Side-chain swaps in a minibinder against the ascorbate-specific PTS EIIB component

The target is the EIIB component of the ascorbate-specific phosphotransferase system (PTS), which bacteria use to couple uptake with phosphorylation.

Target sequence: MARKQPIRVVAACGLGTGTALYLKMTVEEILKKAGIPAVVETADASLAPTITADIIVTGPDLAEMFRQRARAREIVAVTNYGNRAEIQEKLLAAVQRLEG

Starting binder, 91 residues: SIMDIIMEMLREMIKVLEKVPSKFISELVAVAKGVINRIEEQEESAEMNRKLEALFRFFFGDIMEHLKSPEDRAEVRRIYNEAMRRIRAEN

Computed backbone of the complex, before any changes:
């Protein structure tokens, strides 16, 4: 089985701390079930210039700002933070792009 | 149980919040529904209870940051206070 270094994922949104925490927990569960080693953290959108990550998971309103200001390889914009299936589909596609 | 209390109180909050014409509130409602679905699929544990209680507290803060109507704010605060009272009684 191929072993890889953990990917760094940052969960960020503009709604507040509770929503960011929920997003982090959701991302952690998805990646754990997929067998993808990862370190997942939350970040305040105002700290975008300090963020370095493989993937940022965020909302559509913030995605362009992160593309311009953060050091990330992939930006995942989810439209419904409560929709685990949407988050999973987009997140795993981004992971695949990192590997490909 | 703590998980049952949080789920019940989130459902009560959703009833208030679904009527609010706000993009931010509608997004918070979607998160609340996601939390409820996650609770329904989880086995209770002390660790999960601590995580859910923290999430519930911060989520209340997010709601109050975006909720404007004094009547709606008062009702959500009442629900939150009742939830926290019940959670303390469980501990």
């Amino acid at each position: 089985m191929a072993r890889k270094q953990p990917i760094r994922v940052v969960a960020a949104c503009g709604l507040g701390t509770g929503t960011a925490l929920y997003l982090k927990m959701t991302v952690e569960e998805i990646l754990k079930k997929a067998g993808i080693p990862a370190v997942v953290e939350t970040a305040d959108a105002s700290l975008a210039p300090t963020i370095t990550a493989d993937i940022i998971v965020t909302g559509p309103d913030l995605a362009e700002m992160f593309r311009q200001r953060a050091r990330a390889r992939e930006i995942v914009a989810v439209t419904n933070y409560g929709n685990r299936a949407e988050i999973q589909e987009k997140l795993l596609a981004a992971v695949q792009r990192l590997e490909g | 149980s703590i998980m049952d209390i949080i789920m019940e109180m989130l459902r009560e909050m959703i009833k208030v919040l679904e009527k609010v014409p706000s993009k931010f509130i509608s997004e918070l409602v979607a998160v609340a529904k996601g939390v409820i679905n996650r609770i329904e699929e989880q086995e209770e544990s002390a660790e999960m209870n601590r995580k859910l209680e923290a999430l519930f507290r911060f989520f209340f803060g997010d709601i109050m940051e975006h909720l404007k109507s004094p009547e709606d704010r008062a009702e959500v605060r009442r629900i939150y206070n009742e939830a926290m009272r019940r959670i303390r009684a469980e501990n």

The target's site runs from the Gly14–Gly16 loop into a helix that begins at Thr17 and carries Tyr22, Met25 and Glu29. Asp61 and the Thr79–Gly82 loop lie alongside. The binder covers this surface with its second and third helices. All structures and binding outcomes here are computer predictions, not measurements. Each variant is compared with the baseline, the best design up to that point.

1. D62P replaces an aspartate in binder helix 3 that rests on target Gly16 and hydrogen-bonds to the Thr17, Gly18 and Thr19 backbone and the Thr19 side chain. Computed binding goes down sharply, and no reliable complex is predicted. The carboxylate probably caps the exposed NH groups at the start of the target helix, which proline cannot do.

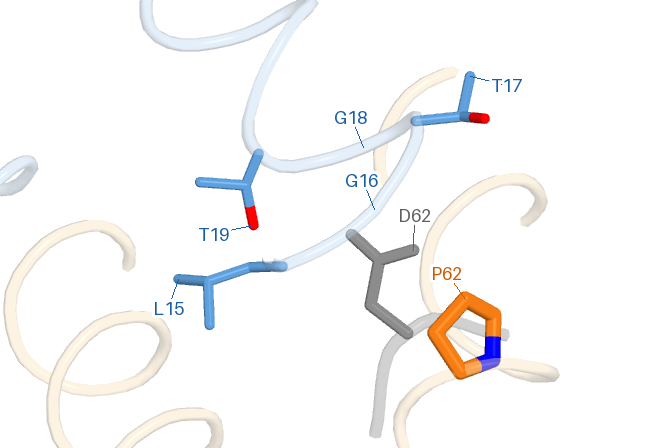
D62P laid onto the baseline pose near target Leu15 to Thr19, with the old side chain gray, the new one orange and target residues blue. Dashes in these pictures mark polar contacts in a single prediction; the text counts only contacts that most of the models share.

2. F24K changes a helix 2 phenylalanine that lies against target Leu15. The swap is computed to be favorable and enters the baseline. Lysine keeps that contact and hydrogen-bonds to the target's Gly14 backbone, while binder Arg38 gains a hydrogen bond to target Thr26. A flexible chain may fit this loop better than a rigid ring.

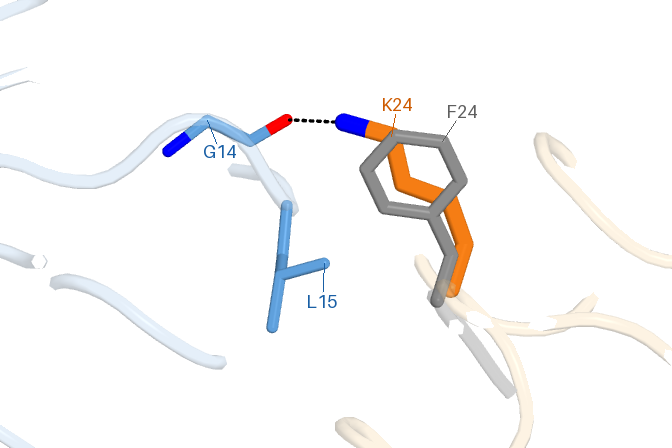
F24K beside target Gly14 and Leu15.

3. L28T alters another helix 2 residue touching target Leu15. It is computed to be strongly unfavorable, and the binder cannot be placed with confidence. Threonine is probably too short and polar to maintain the leucine-to-leucine packing.

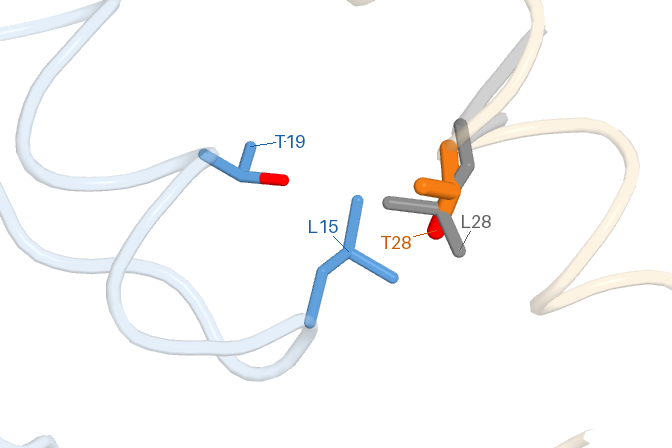
L28T with target Leu15 and Thr19.

4. L55Y swaps the helix 3 leucine that sits against target Leu21 and Tyr22. Computed binding goes far down, leaving no dependable pose. The likely problem is too little room for a ring against the target helix.

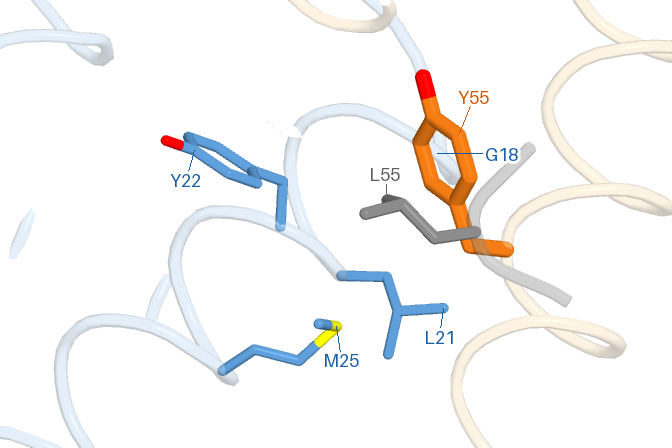
L55Y facing target Gly18, Leu21, Tyr22 and Met25.

5. A30Q lengthens a helix 2 alanine that only grazes target Asn80 and Gly82. Computed binding goes up, so the baseline becomes F24K+A30Q. Glutamine lies against target Asn80 and Tyr81 and hydrogen-bonds to the Tyr81 backbone, plausibly securing the binder to this loop. Binder Glu27 also reaches target Tyr81, and binder Lys24 forms a salt bridge with target Asp61.

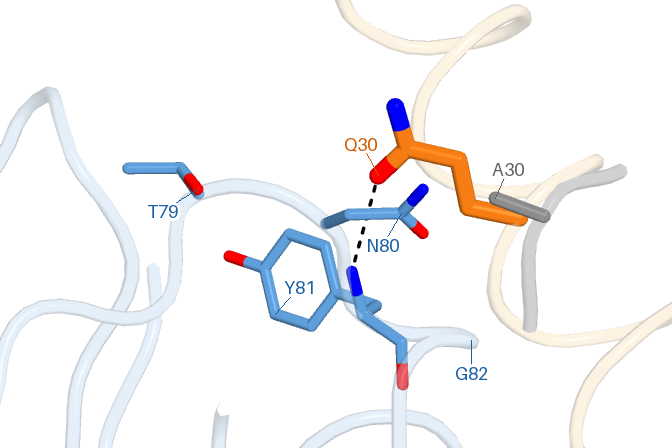
A30Q at the target loop from Thr79 to Gly82.

6. D62I puts isoleucine in place of the aspartate bonded to target Thr17, Gly18 and Thr19. This is computed to be very unfavorable, with no convincing bound structure. A hydrocarbon side chain accepts no hydrogen bonds, so the helix cap is presumably lost.

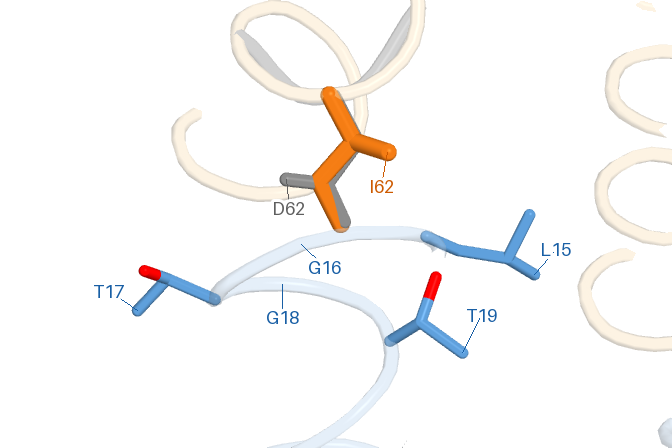
D62I laid onto the baseline pose, with target Leu15 to Thr19.

7. H66M replaces a helix 3 histidine that hydrogen-bonds to the target's Leu15 backbone. Computed binding goes down. Methionine touches Leu15 without that bond, which may explain the drop. Binder Lys24 also loses its salt bridge to target Asp61, and binder Gln30 its packing against target Tyr81.

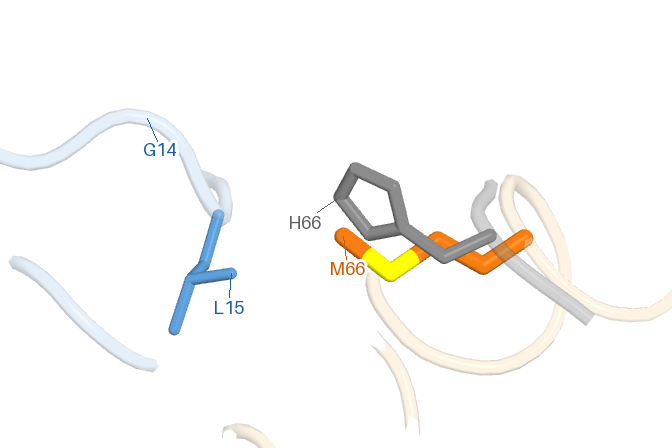
H66M near target Gly14 and Leu15.

8. K51F changes a helix 3 lysine that just brushes target Met25 in this baseline. The swap is computed to be strongly unfavorable. Phenylalanine does settle against Met25, but binder Glu27 and Gln30 lose their contacts with target Tyr81. The ring may shift the binder away from that loop.

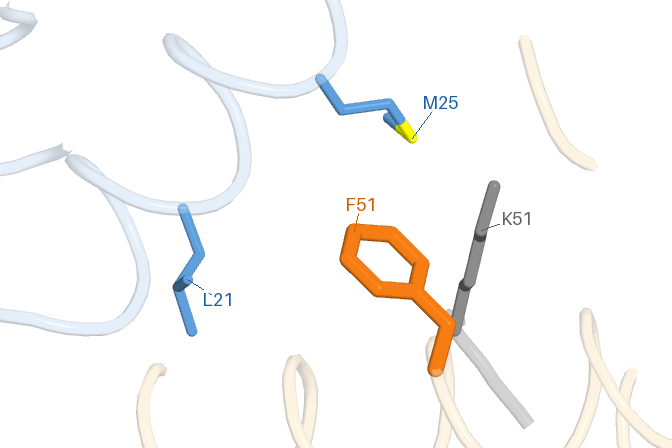
K51F with target Leu21 and Met25.

9. Q30M exchanges the glutamine that contacts target Asn80 and Tyr81 for a nonpolar chain of similar length. Computed binding goes down steeply. Methionine keeps only the Asn80 contact, and binder Glu27 also comes off target Tyr81. This suggests that the amide's backbone hydrogen bond matters more than reach alone.

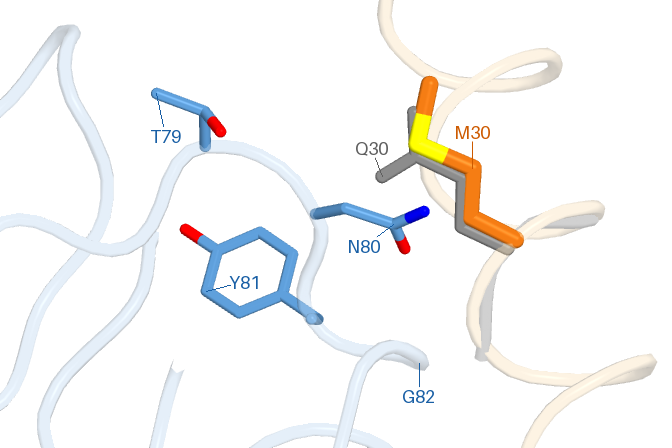
Q30M beside target Thr79 to Gly82.

10. Q30Y replaces the same glutamine, bonded to the target's Tyr81 backbone, with an aromatic residue. It is computed to be highly unfavorable. Tyrosine touches target Asn80, but neither it nor binder Glu27 holds Tyr81. Its hydroxyl probably cannot sit where the amide does.

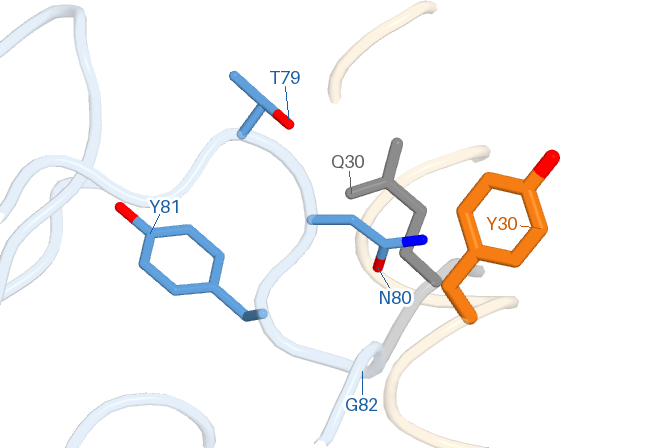
Q30Y beside target Thr79 to Gly82.

11. D62A trims the aspartate at the start of the target's Thr17 helix to a methyl group. Computed binding goes far down, and no trustworthy pose emerges. Alanine is small and suits helices, so the missing carboxylate is a better explanation for all three swaps here than crowding or backbone strain.

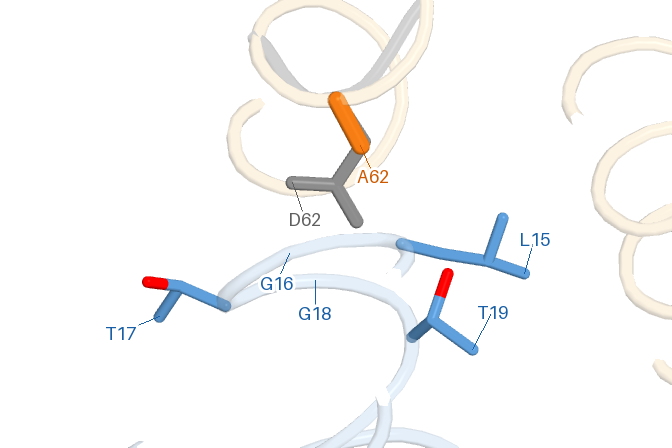
D62A laid onto the baseline pose, with target Leu15 to Thr19.

12. R38F swaps a helix 2 arginine that touches target Met25, pairs with target Glu29 and sits near the target's positive Arg84. It is computed to be favorable, making the baseline F24K+A30Q+R38F. Phenylalanine lies across Met25 and Glu29, and nonpolar packing plus relief of charge repulsion plausibly outweighs the lost salt bridge. Elsewhere, target Asp61 pairs with binder Lys23 but also has the like-charged binder Glu27 nearby. Binder Gln30 loses its packing against target Tyr81 while keeping the hydrogen bond.

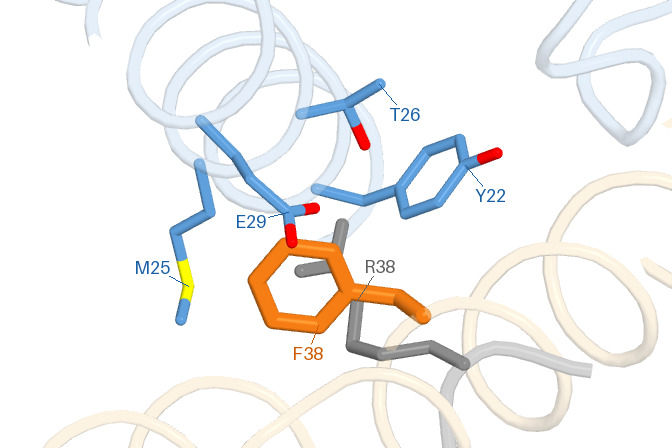
R38F with target Tyr22, Met25, Thr26 and Glu29.

13. L55Q puts a polar residue where leucine contacts target Gly18, Leu21 and Tyr22. Computed binding is about level, and leucine stays. Glutamine hydrogen-bonds to the target's Gly18 backbone and rests on Leu21, Tyr22 and Met25. Binder Leu52 takes over from Lys51 against target Met25, and binder Phe58 reaches target Leu21. The new bond may offset the cost of burying an amide.

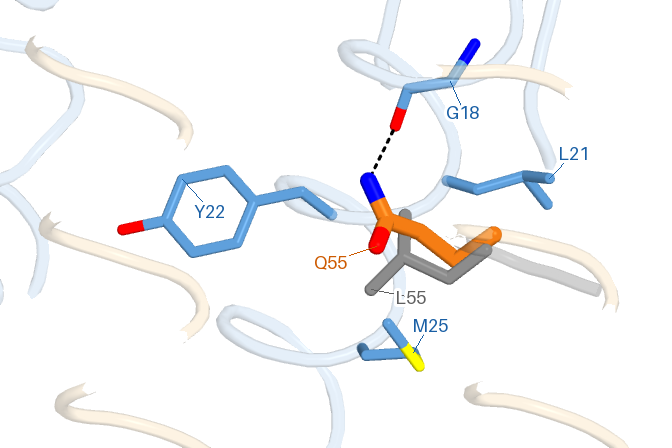
L55Q facing target Gly18, Leu21, Tyr22 and Met25.

14. L55Y returns on the current baseline, where the leucine touches target Gly18, Leu21 and Tyr22. Computed binding goes down by a wide margin. This time there is a pose, with tyrosine keeping Gly18 and Tyr22 but losing Leu21. Binder Phe38 gains target Tyr22 and binder Lys51 pairs with target Glu28, while binder Lys23 and Glu27 separate from target Asp61 and Tyr81, respectively. The bulky ring seems to tilt the interface.

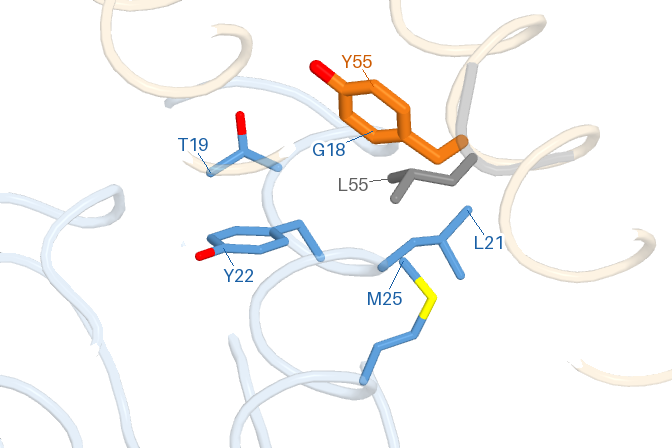
L55Y among target Gly18, Thr19, Leu21, Tyr22 and Met25.

15. L52Y enlarges a helix 3 leucine in marginal contact with target Met25. The variant is computed to be unfavorable. Tyrosine makes fuller contact with Met25, but Gln42, in a binder loop, loses its hydrogen bond to target Glu29. The extra packing may not repay that disturbance.

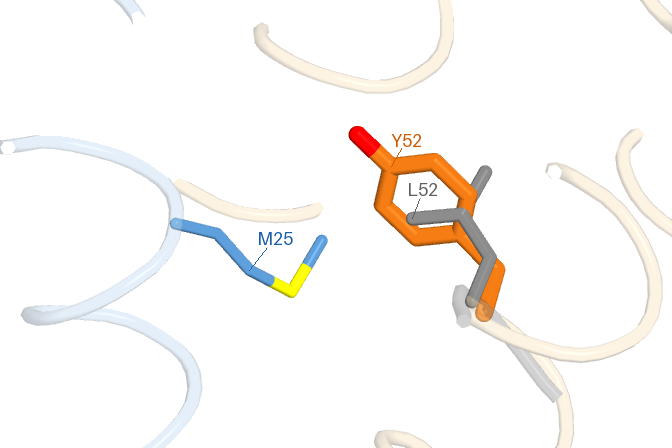
L52Y next to target Met25.

16. E27N neutralizes a helix 2 glutamate that touches target Leu15 and Tyr81 and lies near the negative target Asp61. The swap is computed to be roughly neutral and is not kept. Asparagine retains both packing contacts, but binder Lys23 loses its salt bridge to Asp61, perhaps cancelling the benefit of less repulsion.

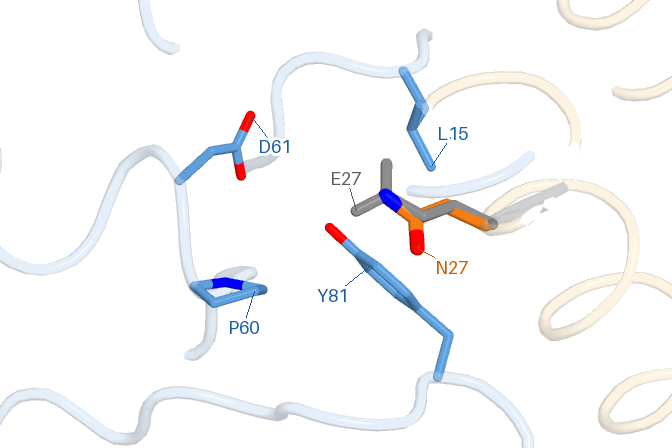
E27N with target Leu15, Pro60, Asp61 and Tyr81.

17. G34Y adds a ring where a helix 2 glycine scarcely meets target Tyr22 and Gly82. Computed binding goes down heavily. Tyrosine contacts both, and also touches and hydrogen-bonds to target Arg84. However, binder Lys23 loses target Asp61 and binder Glu27 loses target Tyr81. Glycine probably allows a close approach that the ring obstructs.

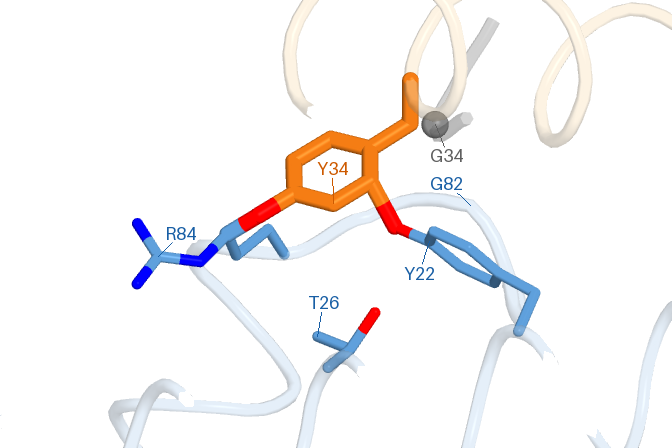
G34Y among target Tyr22, Thr26, Gly82 and Arg84.

18. K24M replaces the lysine that lies against target Leu15 and pairs with target Asp61. Computed binding hardly moves, and lysine remains. Methionine keeps the Leu15 contact without the salt bridge, suggesting that a long, flexible chain matters more here than charge.

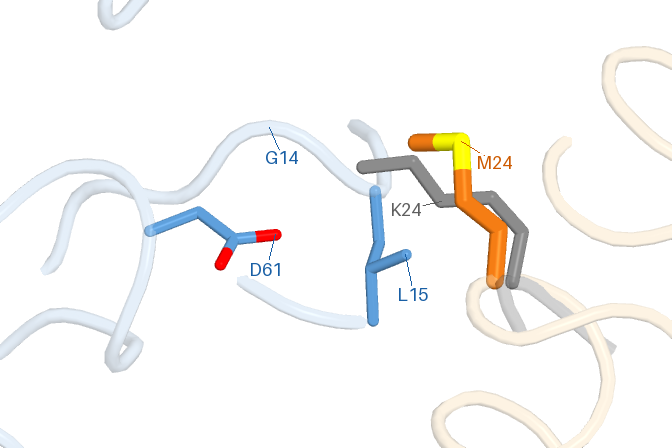
K24M with target Gly14, Leu15 and Asp61.

19. E12K reverses a charge in binder helix 1, at a position with no consistent target contact. Computed binding is essentially unchanged, and the baseline stands. Lysine makes no lasting contact either, presumably because it is too far from the site.

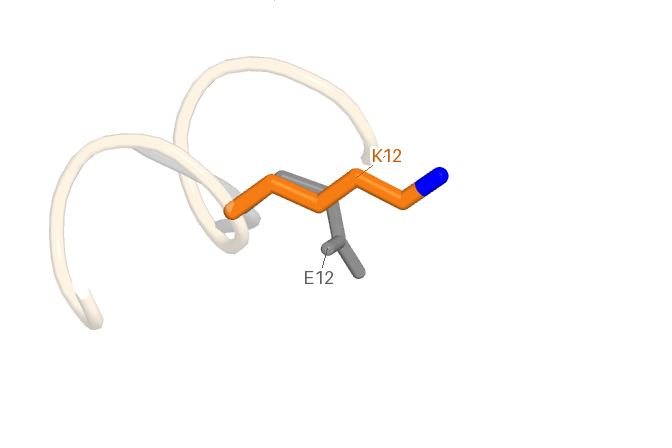
E12K, with no target residue close enough to draw.

The best design in the series is F24K+A30Q+R38F, whose computed binding is far above that of the start.

Final sequence: SIMDIIMEMLREMIKVLEKVPSKKISELVQVAKGVINFIEEQEESAEMNRKLEALFRFFFGDIMEHLKSPEDRAEVRRIYNEAMRRIRAEN

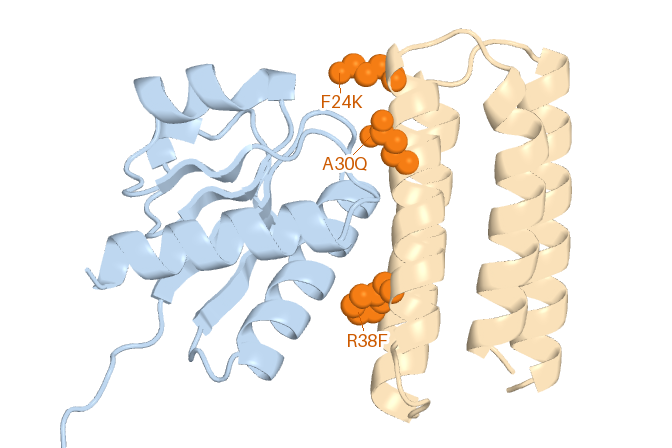
The whole final complex, with the target pale blue, the binder pale orange and the F24K+A30Q+R38F side chains as orange spheres.

The predictions favor a binder that combines hydrogen bonds to the target backbone with closely fitted packing. Binder Asp62 supplies a carboxylate at the start of the target's Thr17 helix, and binder Gln30 an amide for the target's Tyr81 backbone. Histidine is preferred to methionine at binder position 66, although its hydrogen bond is not among the final design's contacts.

For packing, they favor binder Leu28 and a flexible lysine or methionine at position 24 against target Leu15. Along the target helix, they favor phenylalanine at binder position 38 and a medium-sized leucine or glutamine at 55. Binder Val31 and Val35 also cover target Tyr22, though no variant tests them. Charge appears to matter little at binder positions 12, 24 and 27.

The swaps to avoid, by these predictions, are those that remove the polar groups of binder Asp62 or Gln30, shorten Leu28 to threonine, or put aromatic rings at binder positions 30, 34, 51, 52 or 55. Such rings can make local contacts while the binder loses others across the interface, most often at target Tyr81.